Q: The target is a CHRD domain-containing protein from Cytophagales: MKKPMKRFLLLIAGVLMLGFVSSCKEEGPHKDDIVKFSAVINSTPTVPKATSSAQGTGVFEYNKTTRDLKYNITYQNITPTSVNIHMANPAYEAGPMVFALAQNPTGNQVQGTVKLNIEQQTALIVGLMYVNIPTAENIYGEIRGQILADKFEE

The starting design is a 67-residue minibinder: MSERAREIRERYRREMEEAAERGDINRAQKIHVAVAEDPELDDEDRREASRDIVAAWERHERRRERR

How does it sit?

A: Its second and third helices face the target. From the second, Ile25 and Gln29 meet the target around Ile125. From the third, Ser50 meets target Asn89 and Pro90, while Trp57, Glu58 and Glu61 lie along the target helix spanning Ile118 to Val126. All structures and outcomes here are model predictions, with nothing measured. Each mutant is made from and compared with the template, the best design so far.

Q: The first mutant combines K30R, I53T, E58P and R59I. Lys30 contacts target Phe152 and Glu154, Glu58 rests on target Ile118 and Thr122, and Ile53 and Arg59 have no stable partners. What does this do to affinity?

A: It lowers predicted affinity sharply. Arg30 loses its partners, Pro58 only grazes Thr122, and binder Glu61, Arg62 and Glu65 lose contacts. Proline may distort the third helix, though its effect is not isolated.

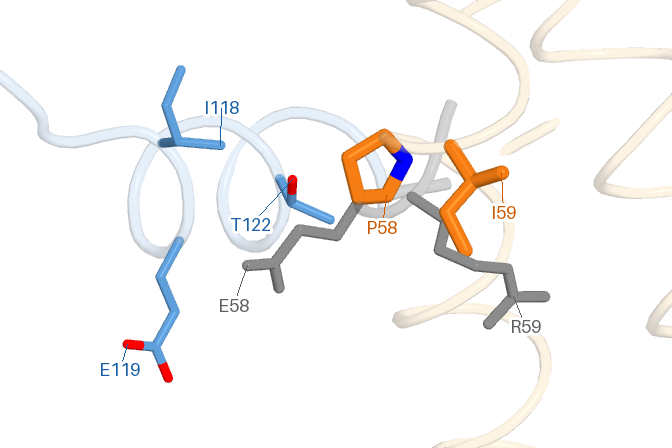
E58P and R59I near target Ile118, Glu119 and Thr122, with old side chains gray, new ones orange and target residues blue. Only one of the repeated predictions is pictured each time, with dashes for its possible hydrogen bonds; the text counts only contacts that most of the models share.

Q: Binder Glu61 hydrogen-bonds to target Gln121. Does E61K gain or lose affinity?

A: It loses affinity in the model. Lys61 hardly reaches Gln121, and binder Glu65 loses its salt bridge to target Arg67. A positive charge may be unwelcome near that arginine.

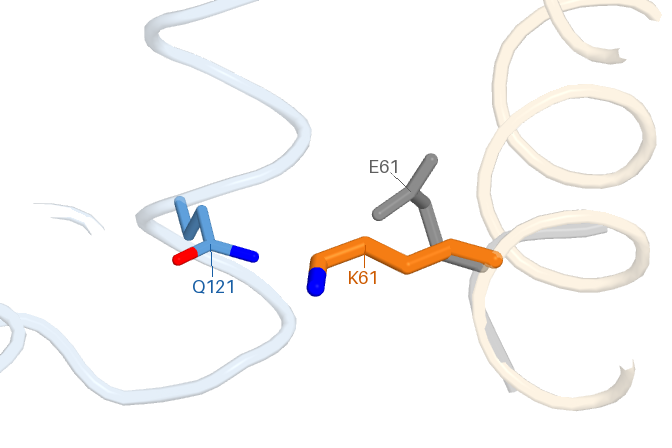
E61K beside target Gln121, with the old binder overlaid.

Q: Binder Asn26 lies against target Lys151. What is the impact of N26Q?

A: Predicted binding strength is about the same. Gln26 hydrogen-bonds to the backbone of target Asp150 instead, apparently an even trade, and the template stays.

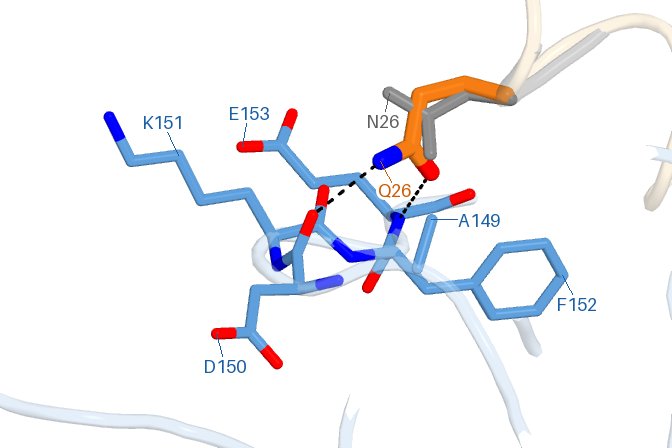
N26Q beside target Ala149 through Glu153, with the old binder overlaid.

Q: E61D shortens the binder's partner for target Gln121. Does it improve, impair or maintain binding?

A: It is predicted to impair binding severely. Asp61 keeps the hydrogen bond, so the contacts offer no explanation. Aspartate's weaker tendency to form helices may contribute.

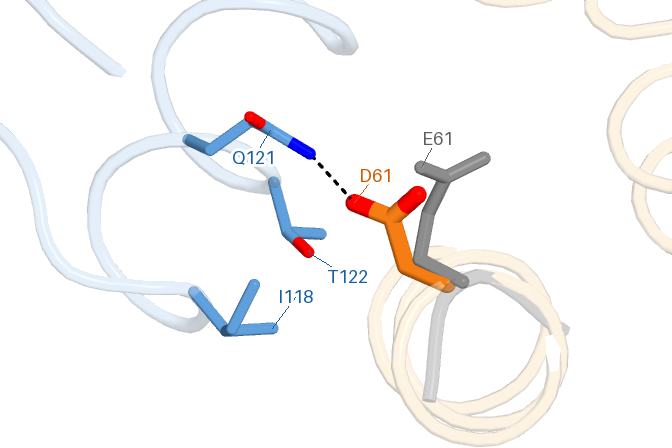
E61D with target Ile118, Gln121 and Thr122.

Q: Binder Gln29 hydrogen-bonds to the backbone of target Ile125 and Ala149, while Glu58 meets target Ile118 and Thr122. Would Q29R with E58D hurt binding?

A: Yes, it is predicted to hurt badly, and no reliable bound arrangement emerges. Arginine may be unable to copy glutamine's backbone bonds, but either edit could be responsible.

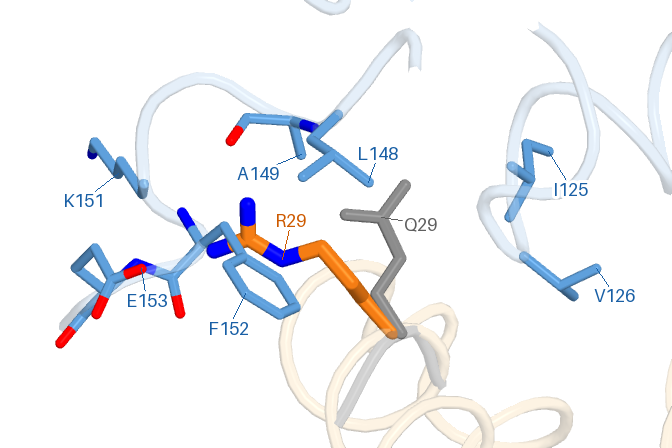
Q29R, placed in the template's pose, near target Ile125, Val126, Leu148 and Ala149.

Q: Q29G removes that same glutamine side chain, and K30N replaces the lysine touching target Phe152 and Glu154. What happens to affinity?

A: Predicted affinity falls steeply. Gly29 only brushes target Ile125 and Val126, and Asn30 has no lasting partner. Binder neighbors gain contacts, but these probably cannot replace the lost hydrogen bonds.

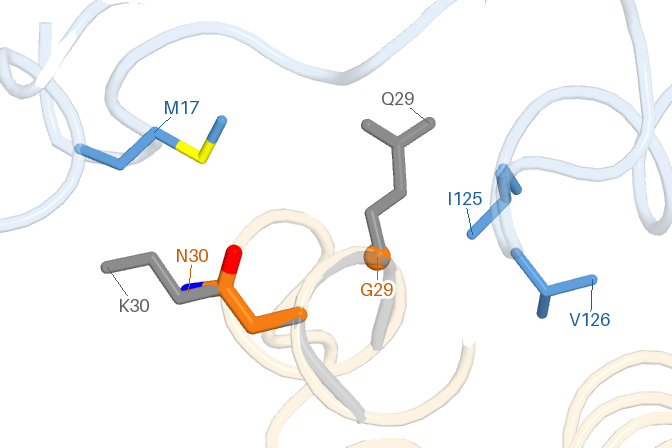
Q29G and K30N with target Met17, Ile125 and Val126, the old binder overlaid.

Q: Binder Arg51 skims target Asn89, and Glu58 sits on target Ile118 and Thr122. Does R51L with E58D gain or lose affinity?

A: It is predicted to lose a great deal. Leu51 remains marginal, while Asp58 hydrogen-bonds to Thr122 but leaves Ile118. The shorter acid may cover this nonpolar surface poorly, though the edits are not separated.

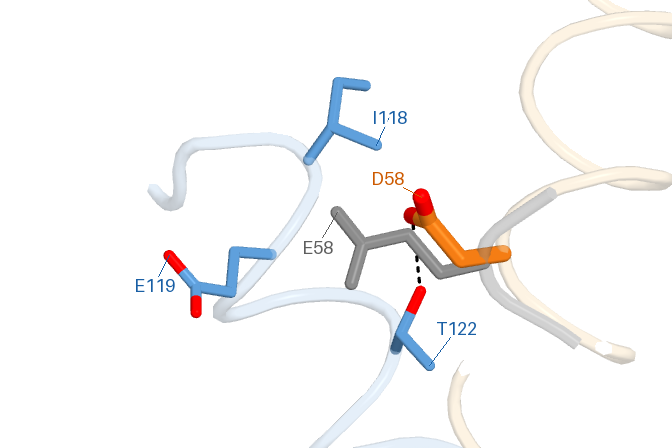
E58D with target Ile118, Glu119 and Thr122.

Q: Binder Gln29 bonds to the target backbone, and Ser50 hydrogen-bonds to target Asn89 beside Pro90. How do Q29Y and S50N affect binding strength?

A: Computed binding strength drops greatly, and the model cannot place the binder with confidence. Both replacements are larger and might disturb closely fitted polar contacts.

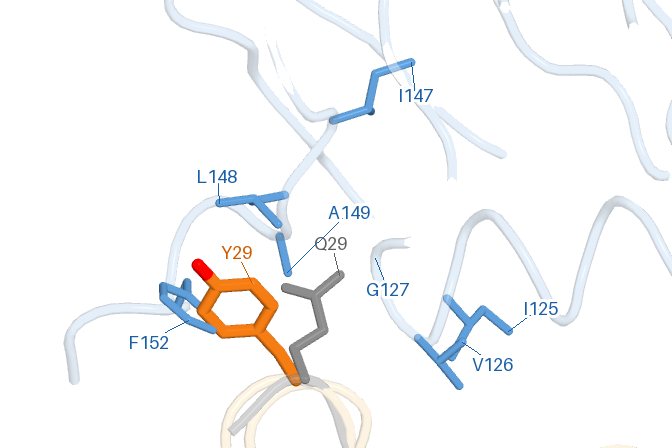
Q29Y, placed in the template's pose, near target Ile125 through Gly127, Leu148 and Ala149.

Q: Binder Val33 touches target Phe152. Does V33K improve, impair or maintain binding?

A: It is predicted to improve binding, and this mutant becomes the template. Lys33 lies against target Tyr92, while binder Ala28 and His32 gain contact with target Val126. Lysine's long chain may suit the aromatic ring, and it favors helices more than valine does.

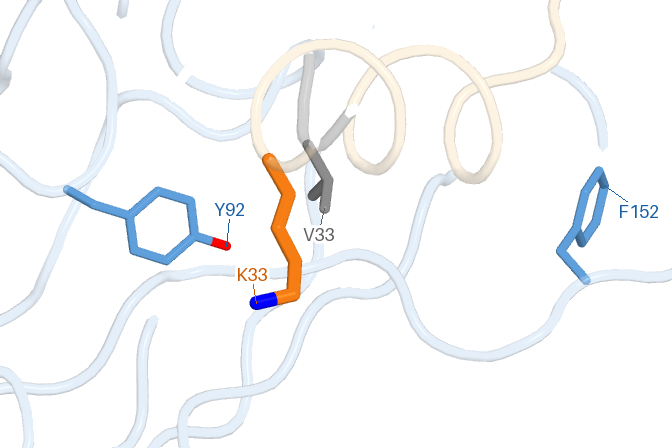
V33K with target Tyr92 and Phe152.

Q: Binder Ile25 nestles against target Val35 and Ile125, and Glu61 bonds to target Gln121. Would I25V with E61D hurt?

A: Yes, it is predicted to weaken binding. Val25 exchanges Val35 for target Phe37, and Asp61 keeps its bond. E61D was unfavorable alone, so valine need not be the cause.

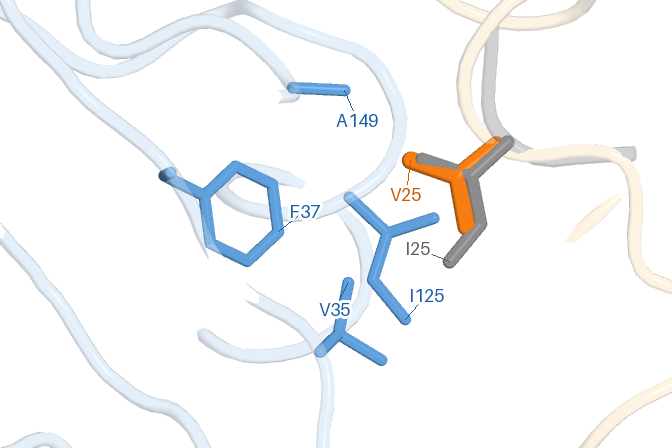
I25V with target Val35, Phe37, Ile125 and Ala149, the old binder overlaid.

Q: Binder Asn26 now only skims target Ala149, Lys151 and Phe152, while His32 touches target Val126 and Leu128. What do N26H and H32Q do to affinity?

A: They raise predicted affinity, and both join the template. His26 rests on Ala149 and hydrogen-bonds to the backbone of target Asp150. Gln32 keeps the old partners and adds target Ala91. A closer fit at either position could explain the gain.

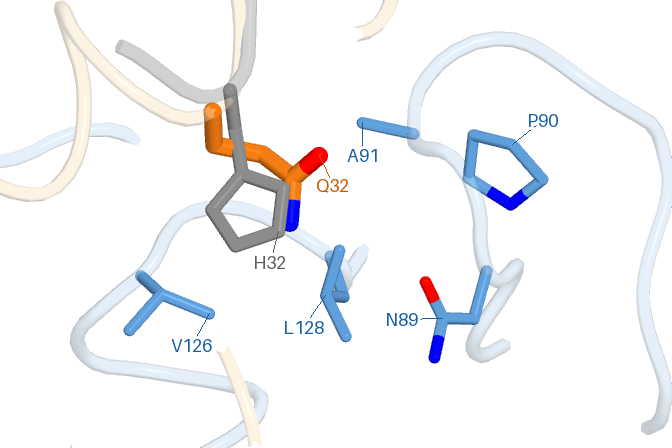
H32Q with target Asn89, Pro90, Ala91, Val126 and Leu128.

Q: Binder Ile25 contacts target Val35 and Ile125, and Ala36 lightly touches target Ala91 and Tyr92. Does I25W with A36D gain or lose affinity?

A: It loses heavily in the prediction. Trp25 reaches more of the target and Asp36 meets Tyr92, but binder Gln32, Ser50 and Trp57 lose contacts. Binder Asp43 also approaches the like-charged target Glu93. The added bulk or charge may shift the whole binder unfavorably.

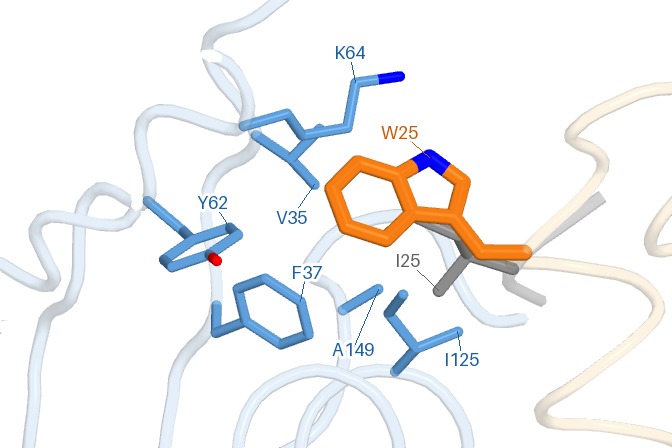
I25W with target Val35, Phe37, Tyr62, Lys64, Ile125 and Ala149.

Q: Consider Q32N, K33M, W57H and E61W. Gln32 meets target Ala91, Val126 and Leu128, and Lys33 meets Tyr92. Trp57 covers target Thr122, Ile125 and Val126, and Glu61 bonds to Gln121. What is the impact?

A: Predicted binding strength decreases. Asn32 bonds to Val126's backbone but gives up its other partners, Met33 moves to target Leu148, and His57 loses Thr122. Trp61 makes broad contact without the hydrogen bond. The losses seem to outweigh the gains, with no edit singled out.

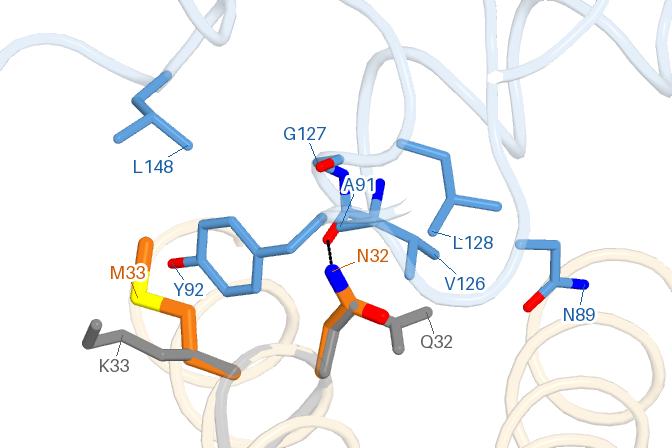
Q32N and K33M near target Ala91, Tyr92, Val126, Leu128 and Leu148.

Q: Take S2T, V54T, E58L and R66A. Ser2 and Arg66 have no regular partners, Val54 grazes target Leu128 and nearby residues, and Glu58 touches target Thr122. Is binding improved, impaired or maintained?

A: Predicted binding improves, and all four edits enter the template. Thr54 settles on Leu128, Leu58 spans target Ile118, Glu119 and Thr122, and binder Arg62 gains a salt bridge to Glu119. Thr2 and Ala66 make no stable contact. Leucine plausibly adds nonpolar cover and removes an acid near Glu119, although its share is unknown.

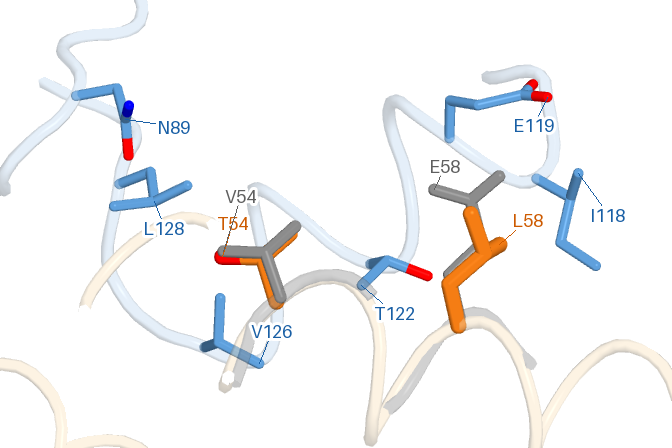
E58L and V54T near target Asn89, Ile118, Glu119, Thr122 and Leu128.

Q: Would I25Q, Q29N, K30G and S50A hurt? Ile25 touches target Val35 and Ile125, Gln29 bonds to the target backbone, Lys30 now has no firm partner, and Ser50 bonds to target Asn89.

A: Yes, they are expected to hurt severely, leaving no dependable docking position. A polar residue on a greasy patch, a shortened amide and a helix-loosening glycine could each contribute.

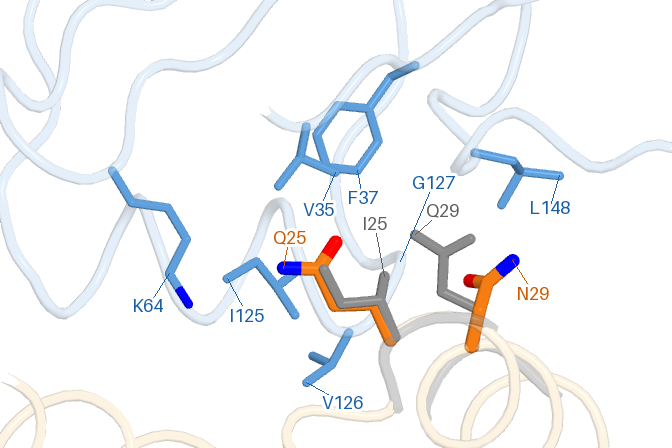
Q29N and I25Q, placed in the template's pose, near target Val35, Phe37, Ile125 and Leu148.

Q: Binder Ala36 brushes target Ala91 and Tyr92, and Ser50 contacts target Asn89 and Pro90. What do A36L and S50A do to affinity?

A: Predicted affinity holds roughly steady, so the template stays. Leu36 takes over Tyr92 from binder Lys33, while Ala50 keeps Pro90 and bonds to Asn89 through backbone. The serine hydroxyl seems dispensable in this pairing.

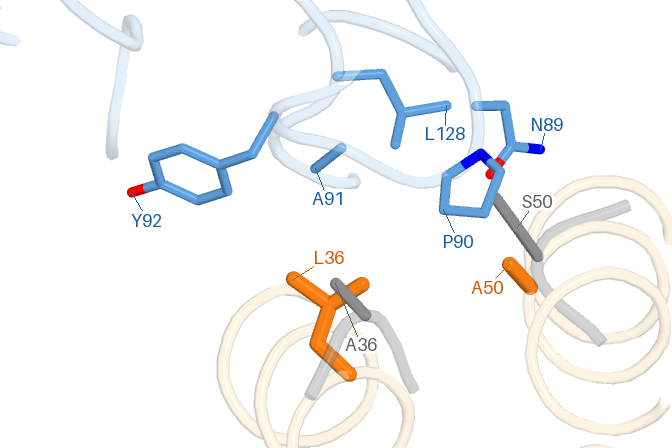
S50A and A36L with target Asn89 through Tyr92 and Leu128.

Q: Binder Gln29 still bonds to the backbone of target Ile125 and Ala149, and touches Val126, Gly127 and Leu148. Does Q29Y alone gain or lose affinity?

A: It loses predicted affinity. Tyr29 retains only Leu148, and both backbone bonds disappear. This suggests that glutamine's reach and amide group matter, consistent with every other replacement here.

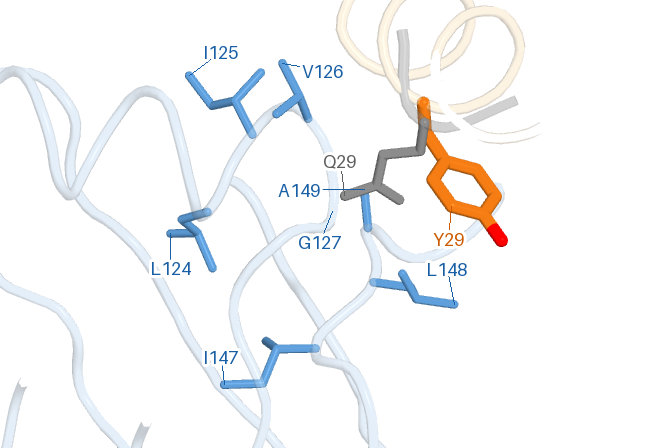
Q29Y with target Leu124 through Gly127 and Ile147 through Ala149.

Q: Which design is best overall?

A: The template carrying S2T, N26H, H32Q, V33K, V54T, E58L and R66A. Its interface is modelled confidently, and its predicted binding is far better than the starting design's.

Its sequence is: MTERAREIRERYRREMEEAAERGDIHRAQKIQKAVAEDPELDDEDRREASRDITAAWLRHERRREAR

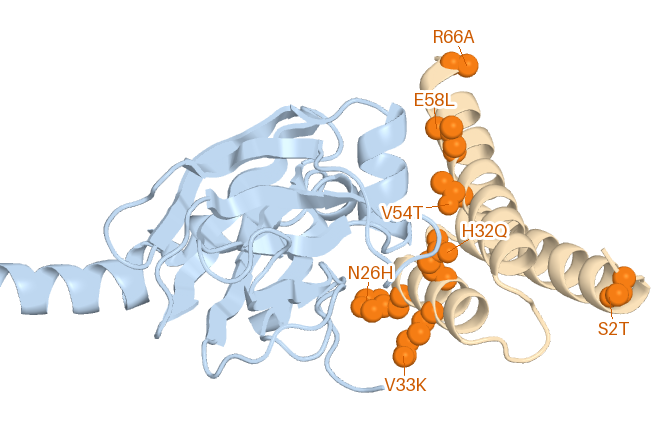
The final complex, with the target pale blue, the binder pale orange and side chains that differ from the start as orange spheres.

Q: What does this target want from a binder?

A: The predictions favor glutamine at binder position 29, bonding to the backbone of target Ile125 and Ala149, and glutamate at 61, facing target Gln121. Around these they favor nonpolar cover: Ile25 on target Val35 and Ile125, with Trp57 and Leu58 along the target helix, though none of these is tested alone.

Lysine is preferred to valine at 33, beside target Tyr92. His26, Gln32 and Thr54 are supported as parts of combined edits, and a small serine or alanine fits at 50. Binder Arg62 and Glu65 complement the charges of target Glu119 and Arg67.

The predictions argue against replacing Gln29, or shortening or reversing the charge of Glu61. With less certainty, they disfavor proline or aspartate at 58, and tryptophan at 25 paired with aspartate at 36. Extra contacts appear to be of little use when they displace well-fitted ones.